A single phenylalanine, set in a loop, is the only aromatic residue at this site on a DUF4397 domain-containing protein from Sphingobacteriaceae. The rest of the site mixes aliphatic, small polar and acidic residues across strands and loops. The binder is a helical minibinder of 85 residues. Every structure and outcome here is computed, and none is measured in a laboratory.

Target sequence: MKTNSKFFNYCKLAAVALVAMVGFSACSNDDDNGITGDAYVRIVNAASGSSAQDFYLDSTKVSTKAVAYTESSAYMTTNSGNRLARFKTSGSTTVNSSSNVKLDAGKYYTIYYTGGASANANFVTTDERGKAAAGKAKVRFVHLSSFLADKVNLTIKNGATIVNNLAYKTASAYQEVAASSDFELIATGSNDSSIDLPGLNLASGASYTVYISGDNLLNLKVKAMVDEQ

Starting binder sequence: SESKKAYADLFDKFSKEIYDLALKYKDDMKGMSKDDKWKFIWDKVKDRVKEEVDKAAEYGISFDDLKKDLKIYMLFGPASELIKD

Here is the predicted structure of the unmutated complex.
């Protein structure tokens, strides 16, 4: 990956894929092109300086509580399918993000409000299920800080680097680490410059998503969300 | 608070100066490590940073904390694009 000014040359565009499930054609008289059922969605406001947000899928408000910067919801049950995801200023009709997301039945998703241009203001991850082994926590990292312009490495404090070159608007794979591990960010290409992350209190047996947000050093935030415990 | 604003104002001021210096000396720094690039730029600005921190003494601003944050700005933040090789 190379970065240019304004981050224009990312090769990773959100792929919207409609999954055609061949095995379901015999069960439907007229509409047999997909898997139906429940999907599970968590929302996060990762946009520093933003107001609290309500969340909509299509024309339906699905959030029960507005999310302020750094807040997240529980996983909410919704219908699978291609859905129009929109964050709106709470108490207002102002639409702050608008993009289609594909929600597959049985899958878990996090949809982050990142601010910026409406069509690019939703960042979506598919979240893995599964607990960690005893004495371990499972963790993945999501880079949503526009301040951190260069790629970052995630290093266990006084230990090994576990994520290399994490770019803005990307997510790492899940990995197991010792429970209660602490972490630091290290600039790619530097040996001695780091940002210590606050203690995340990663519990034995649980799985987490940790995201980093903020558009200025002074509003940089790191939050751990429980994916499964 | 007035102390948080004073700190933010100095950080913003010197972040901009560091960005401008990194742009000006980009070619001179080619081939240096990121840590040596930081030292090169810091040596050009550190006396003015000290002077402004001293002028703002009523707000209790730590020179070492500001230096650390400015290093983070250069190596992780917007100026980091200028110091890539």
């Amino acid at each position: 990956m190379k970065t240019n000014s304004k981050f224009f040359n990312y090769c990773k565009l959100a792929a919207v894929a409609l999954v055609a499930m061949v095995g379901f054609s015999a069960c439907s008289n007229d509409d047999d092109n997909g898997i139906t059922g429940d999907a599970y969605v968590r929302i996060v406001n990762a946009a520093s300086g933003s107001s609290a947000q309500d969340f909509y899928l299509d024309s339906t408000k699905v959030s029960t509580k507005a999310v302020a910067y750094t807040e997240s919801s529980a996983y909410m049950t919704t219908n699978s399918g291609n859905r129009l995801a929109r964050f709106k200023t709470s108490g207002s009709t102002t639409v702050n993000s608008s993009s289609n997301v594909k929600l597959d039945a049985g899958k878990y998703y996090t949809i982050y409000y990142t601010g910026g241009a409406s069509a690019n203001a939703n960042f979506v991850t598919t979240d893995e299920r599964g607990k960690a082994a005893a004495g371990k926590a499972k963790v993945r990292f999501v880079h949503l800080s526009s301040f951190l312009a260069d790629k970052v490495n995630l290093t266990i404090k006084n230990g090994a680097t576990i994520v290399n070159n994490l770019a803005y608007k990307t997510a790492s794979a899940y990995q197991e680490v010792a429970a209660s591990s602490d972490f630091e960010l290290i600039a790619t290409g530097s040996n001695d410059s780091s940002i210590d992350l606050p203690g995340l209190n990663l519990a034995s047996g649980a799985s987490y998503t940790v995201y980093i947000s903020g558009d200025n050093l002074l509003n940089l935030k790191v939050k751990a969300m429980v994916d499964e415990q | 608070s007035e102390s948080k604003k004073a700190y933010a104002d100095l950080f913003d001021k010197f972040s901009k100066e560091i960005y401008d210096l990194a742009l000006k000396y980009k070619d001179d720094m080619k081939g240096m490590s990121k840590d040596d690039k930081w030292k090169f730029i810091w040596d050009k600005v550190k006396d003015r940073v000290k002077e402004e921190v001293d002028k703002a003494a009523e707000y209790g601003i730590s020179f070492d904390d500001l230096k650390k944050d400015l290093k983070i700005y250069m190596l992780f933040g917007p100026a980091s694009e200028l110091i890539k090789d």

Each candidate carries one mutation in the binder and is compared with the current lead, which at first is the starting design.

Binder K71, in helix 3, forms a salt bridge with target D192 and a hydrogen bond with target S193. Does K71→R gain or lose predicted affinity? Neither; it is about unchanged, and lysine stays. The arginine only grazes both residues, which suggests that these polar contacts contribute little.

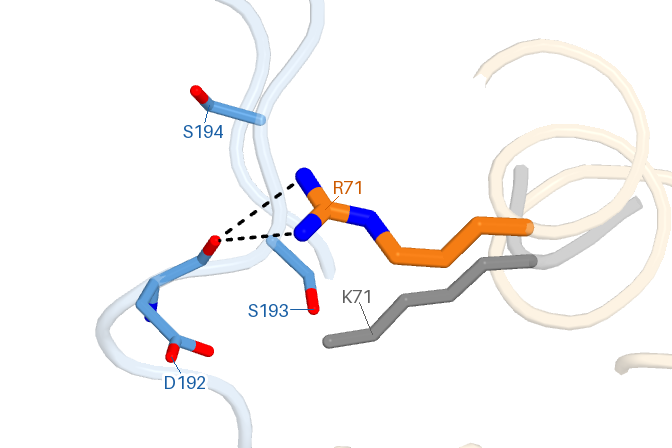
K71→R beside target D192, S193 and S194, with the old side chain in gray, the new one in orange and target residues in blue. In every panel, a dashed line is a polar contact in that particular model; the discussion ignores those that don't recur across predictions.

Binder E81, in helix 4, lies close to the like charge of target D150. Is E81→Y deleterious to predicted binding? No, it is neutral and is not kept. The tyrosine finds no steady partner. Elsewhere, binder Y73 settles against target F147, while binder K34 loses its salt bridge to target D150. These shifts may cancel any benefit of removing the repulsion.

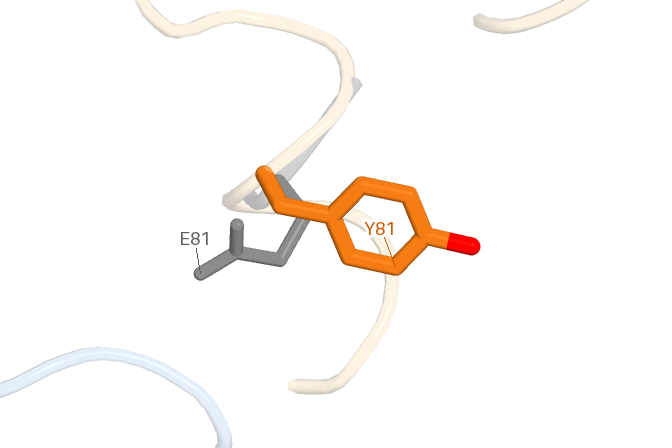
E81→Y, with the old binder laid onto the new pose and no target residue near enough to draw.

Binder Y73, in helix 3, just brushes target F147. Is Y73→R predicted to outperform the current lead? No, it underperforms badly and is dropped. The model cannot place this candidate on the target with confidence. So light a contact does not explain the loss, though the tyrosine may help support the binder's own shape.

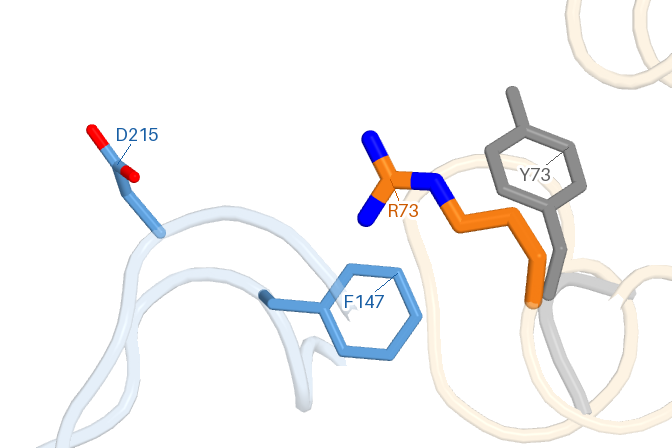
Y73→R near target F147 and D215, with the candidate laid onto the earlier design's pose.

Binder F76, in helix 3, sits in a pocket formed by target L148, V152, L185, I186, A187, S193, S194 and I195, and makes a backbone-to-backbone hydrogen bond with target A149. What is the net effect of F76→M on modelled binding? There is essentially none, so phenylalanine stays. Methionine lacks the backbone bond and touches less of the pocket, but still meets target L148, L185, A187 and I195. A flexible, nonpolar chain apparently covers the part that matters.

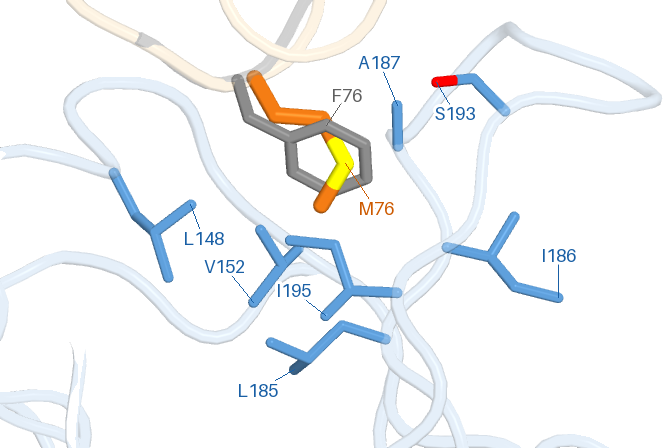
F76→M among target L148, L185, A187 and I195, with the old binder laid onto the new pose.

Binder L75, in helix 3, makes only glancing contact with target A187, S190 and S193. Could L75→M give a tighter predicted hold? Yes, and this candidate becomes the current lead. Methionine rests against target S193, and binder Y73 now lies against target F147. An unbranched chain probably reaches the serine more easily than leucine does, and the closer aromatic contact may also help.

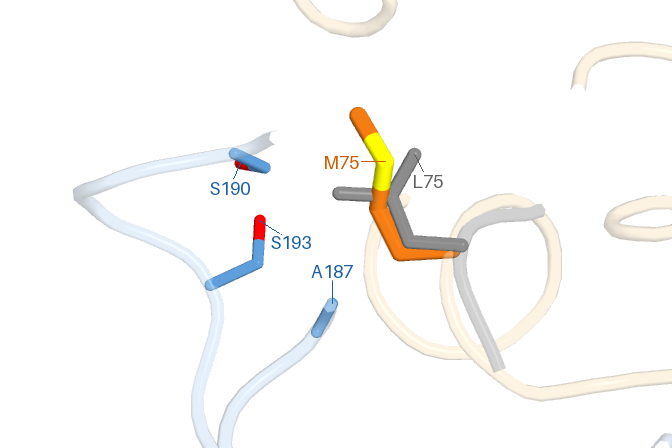
L75→M beside target A187, S190 and S193.

Binder D69, in helix 3, leans on target L217. How is predicted binding affected by D69→V? Very negatively, so aspartate stays. Valine looks like a natural partner for leucine, yet it hardly reaches target L217. The weakened contact may be only part of the cause, since a side chain branched next to the backbone also tends to suit a helix poorly.

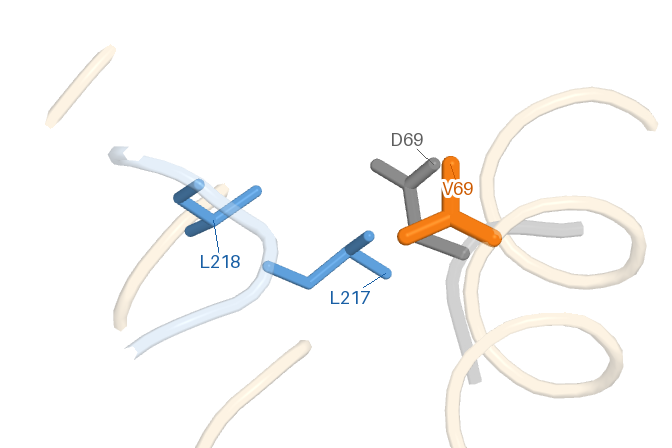
D69→V near target L217 and L218.

Binder I72, in helix 3, lies against target I195 and L217. Does I72→R gain or lose affinity in the prediction? It gains, and joins M75 in the current lead. Arginine keeps both contacts and adds a hydrogen bond to the backbone of target S194. Its long hydrocarbon stem can probably stand in for isoleucine while its charged tip reaches a polar partner on the strand.

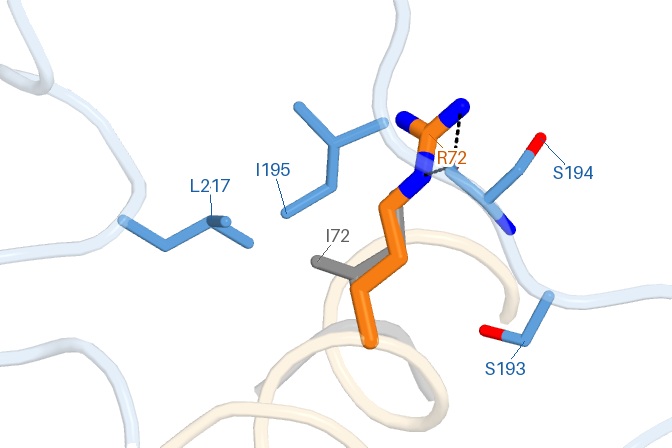
I72→R with target S193, S194, I195 and L217.

In the current lead, binder E81 only skims target A149 and D150. Is E81→L expected to harm binding? No, it is advantageous and is carried forward with M75 and R72. Leucine nestles against both residues, and binder K84 now lies against target D150 and forms a salt bridge with it. Fit seems to matter beyond removing the negative charge, since tyrosine also removed it, in the starting design, without a gain.

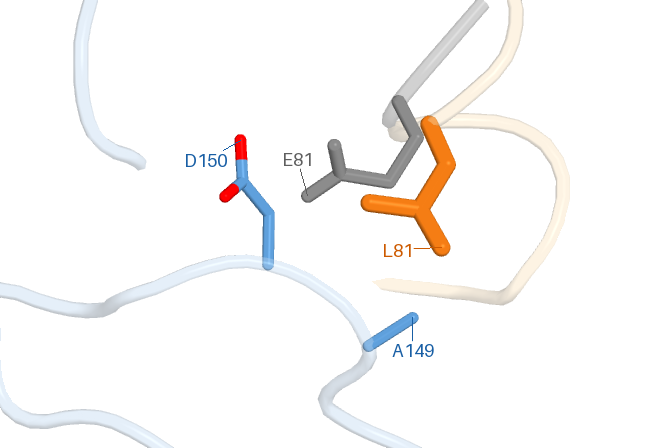
E81→L beside target A149 and D150.

Binder F76 still occupies the pocket between target L148 and the strands bearing L185 and I195. Would F76→N outperform the current lead in the model? No, it falls far short and is discarded. No reliable bound arrangement emerges. Asparagine is short and polar, so it probably leaves empty the nonpolar space that phenylalanine and methionine can both fill.

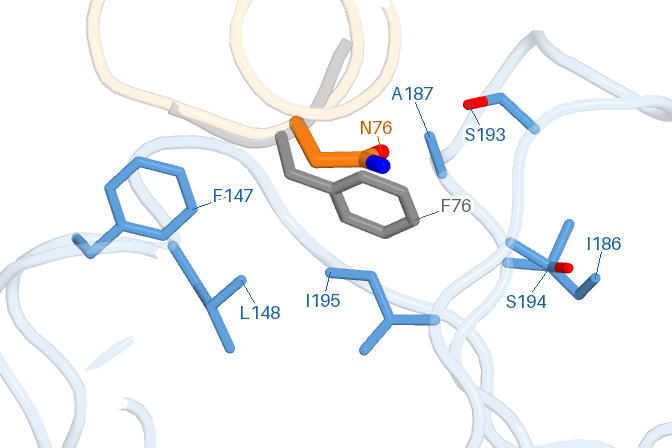
F76→N near target L148, I186, A187 and I195, with the candidate laid onto the earlier design's pose.

Binder D12, in helix 1, makes a hydrogen bond with target N216 in the current lead. What net effect does D12→L have on computed binding? It brings a net loss, and aspartate stays. Leucine makes no lasting contact with the target. It cannot hydrogen-bond through its side chain, so it likely gives up a useful polar link for nothing in return.

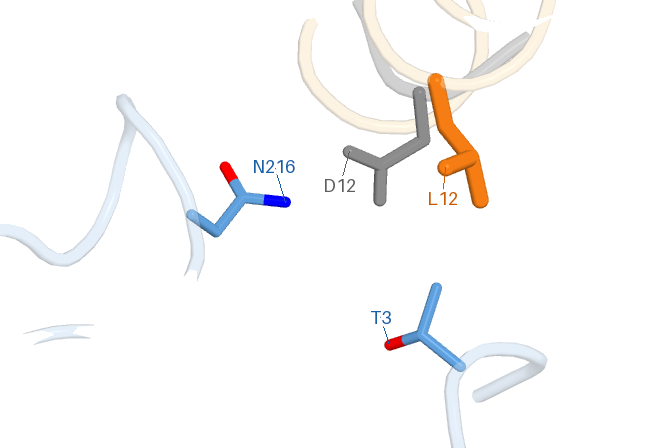
D12→L with target N216 and T3.

Binder K84, in the loop at the chain's end, lies against target D150 and forms a salt bridge with it. Could K84→N tighten the predicted hold? No, the hold stays similar, and lysine is retained. Asparagine makes a hydrogen bond to the same aspartate. A neutral donor seems to serve about as well as a positive charge here.

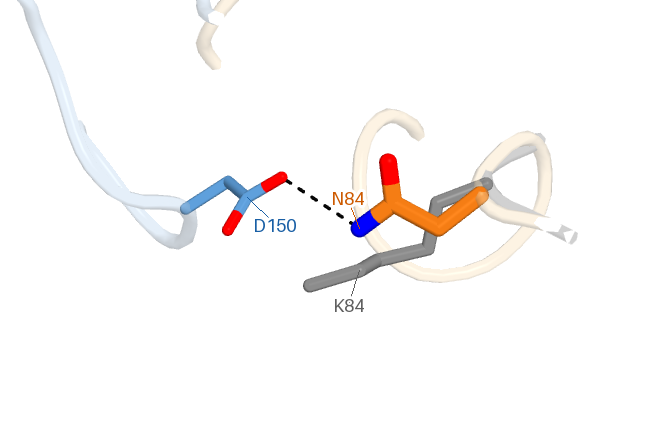
K84→N beside target D150.

Binder Y7, in helix 1, rests on target L218. How does Y7→L affect modelled binding? Negatively, so the current lead keeps its tyrosine. Leucine has no consistent contact with the target. Although nonpolar, it is probably too short to span the gap that the aromatic ring crosses.

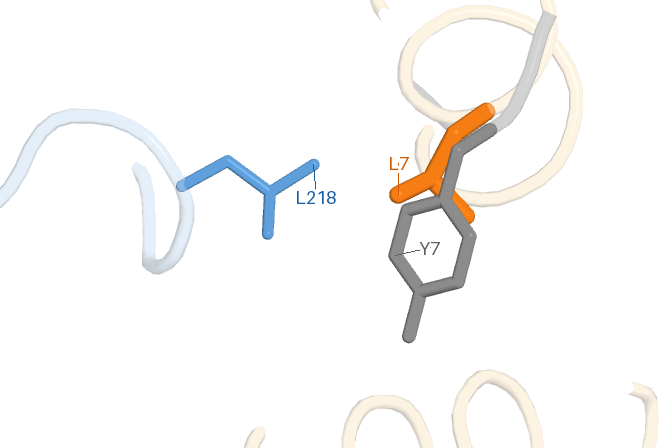
Y7→L near target L218.

Binder F76 contacts both the nonpolar lining of its pocket and target S193 and S194. Does F76→Y gain or lose predicted affinity? It loses affinity and is set aside. Tyrosine keeps most of the packing and the backbone bond to target A149, loses touch with S194, and adds hydrogen bonds to the target backbone at L185, A187 and S193. These evidently do not repay the cost, perhaps because burying a hydroxyl strips it of water and crowds the pocket.

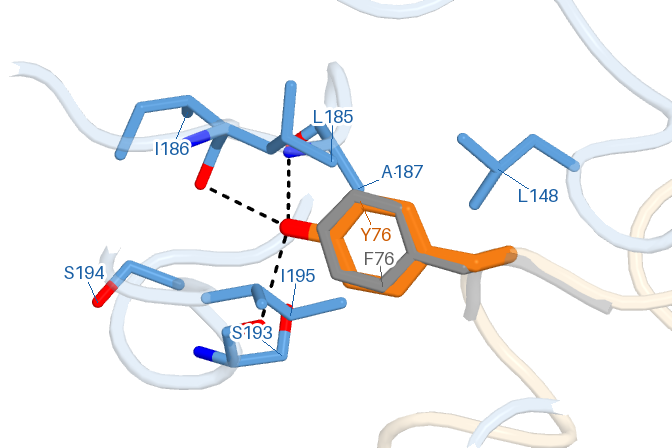
F76→Y among target L148, L185, A187, S193 and I195.

Binder K34, in helix 2, hydrogen-bonds to the backbone of target T188 and lies against target G189. Is K34→H deleterious to computed binding? No, it is neutral, and lysine stays. Histidine reproduces both contacts, which suggests that this loop needs a hydrogen-bonding partner more than a full positive charge.

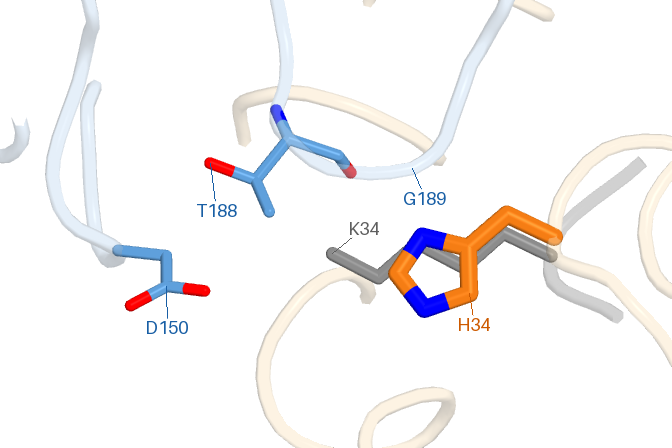
K34→H with target D150, T188 and G189.

Binder L81 sits against target A149 and D150. Is L81→A predicted to outperform the current lead? No, it underperforms, and leucine remains. Alanine no longer touches the target reliably. With tyrosine also failing to make contact, the likely requirement is a medium-sized nonpolar side chain that fits against this loop.

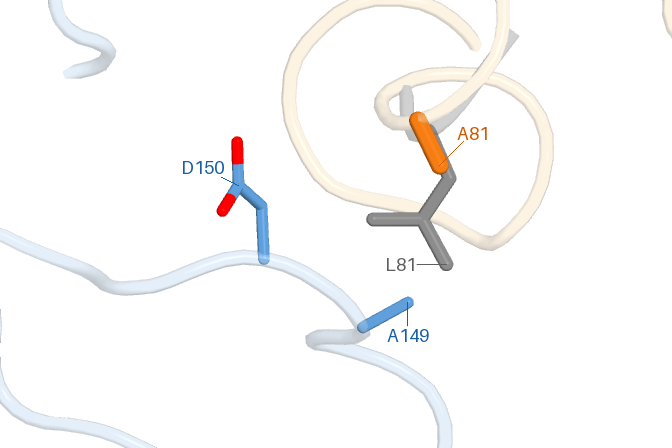
L81→A beside target A149 and D150.

Binder Y73 lies against target F147 in the current lead. What is the net effect of Y73→Q on predicted binding? It is a large net loss, and the mutation is dropped. Glutamine still touches target F147, so the contacts alone do not account for this. The shape of the tyrosine, or its role within the binder, may be what counts.

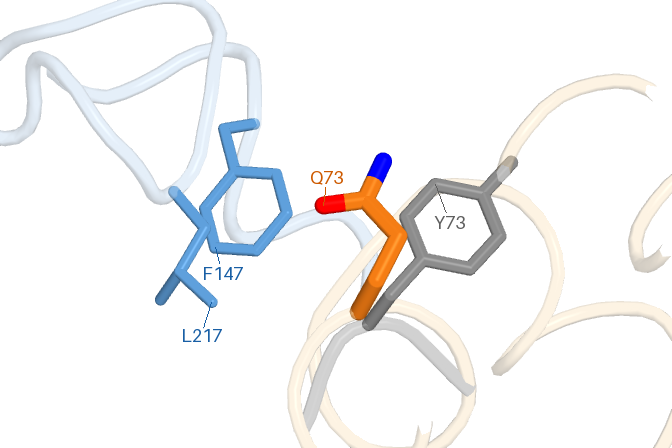
Y73→Q near target F147 and L217.

Binder Y73 meets target F147 with a single aromatic ring. Could the double ring of Y73→W give a tighter modelled hold? No, the hold is much looser, and tyrosine stays. Tryptophan keeps the contact with target F147, but binder D12 loses its hydrogen bond to target N216, so the extra bulk may shift the binder. Taken with arginine and glutamine, this points to a specific need for tyrosine's shape and chemistry that aromaticity alone does not meet.

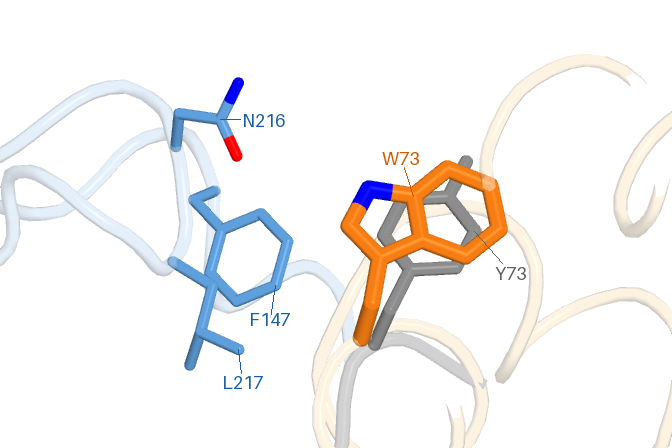
Y73→W with target F147, N216 and L217.

Binder M75 rests against target S193. How is predicted binding affected by M75→H? It hardly is, so methionine stays. Histidine keeps that contact and adds hydrogen bonds to target S190 and S193. Reaching the serine seems to be what helps, while the added bonds may merely replace ones to water.

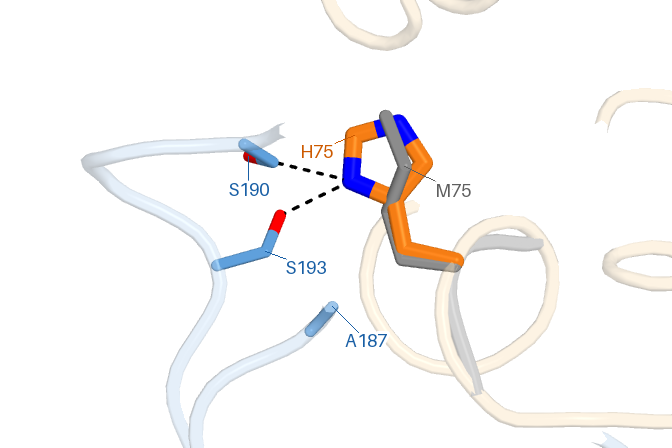
M75→H beside target A187, S190 and S193.

The best design overall carries I72→R/L75→M/E81→L. It is predicted to bind far better than the starting design, and its interface is modelled with confidence.

Final binder sequence: SESKKAYADLFDKFSKEIYDLALKYKDDMKGMSKDDKWKFIWDKVKDRVKEEVDKAAEYGISFDDLKKDLKRYMMFGPASLLIKD

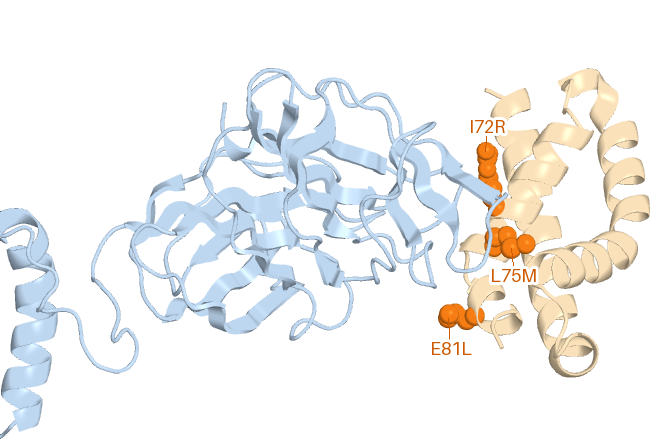
The whole final complex, with the target in pale blue, the binder in pale orange and the side chains that differ from the start as orange spheres.

The predictions favor an interface centered on binder helix 3. Position 76 needs a sizeable nonpolar side chain, phenylalanine or methionine, for the pocket lined by target L148, L185, A187 and I195. Position 73 needs tyrosine beside target F147, and aspartate at 69 does much better than valine against target L217. Arginine suits position 72, where it covers target I195 and L217 and bonds to the backbone of S194. Methionine or histidine at 75 reaches target S193.

Around this center, the predictions favor binder Y7 on target L218, binder D12 bonded to target N216, and binder L81 against target A149 and D150. Binder F11 and P78 also touch the target, at L217/L218 and F147 respectively, but are untested. There is more freedom at binder positions 34, 71 and 84, which tolerate histidine, arginine and asparagine respectively.

The changes to avoid, by these predictions, are a polar group in the pocket at binder position 76, arginine, glutamine or tryptophan at 73, shorter side chains at 7 and 81, and nonpolar replacements for the aspartates at 12 and 69. Extra hydrogen bonds do not guarantee a predicted gain, and appear to help when the side chain that makes them also fits its surroundings.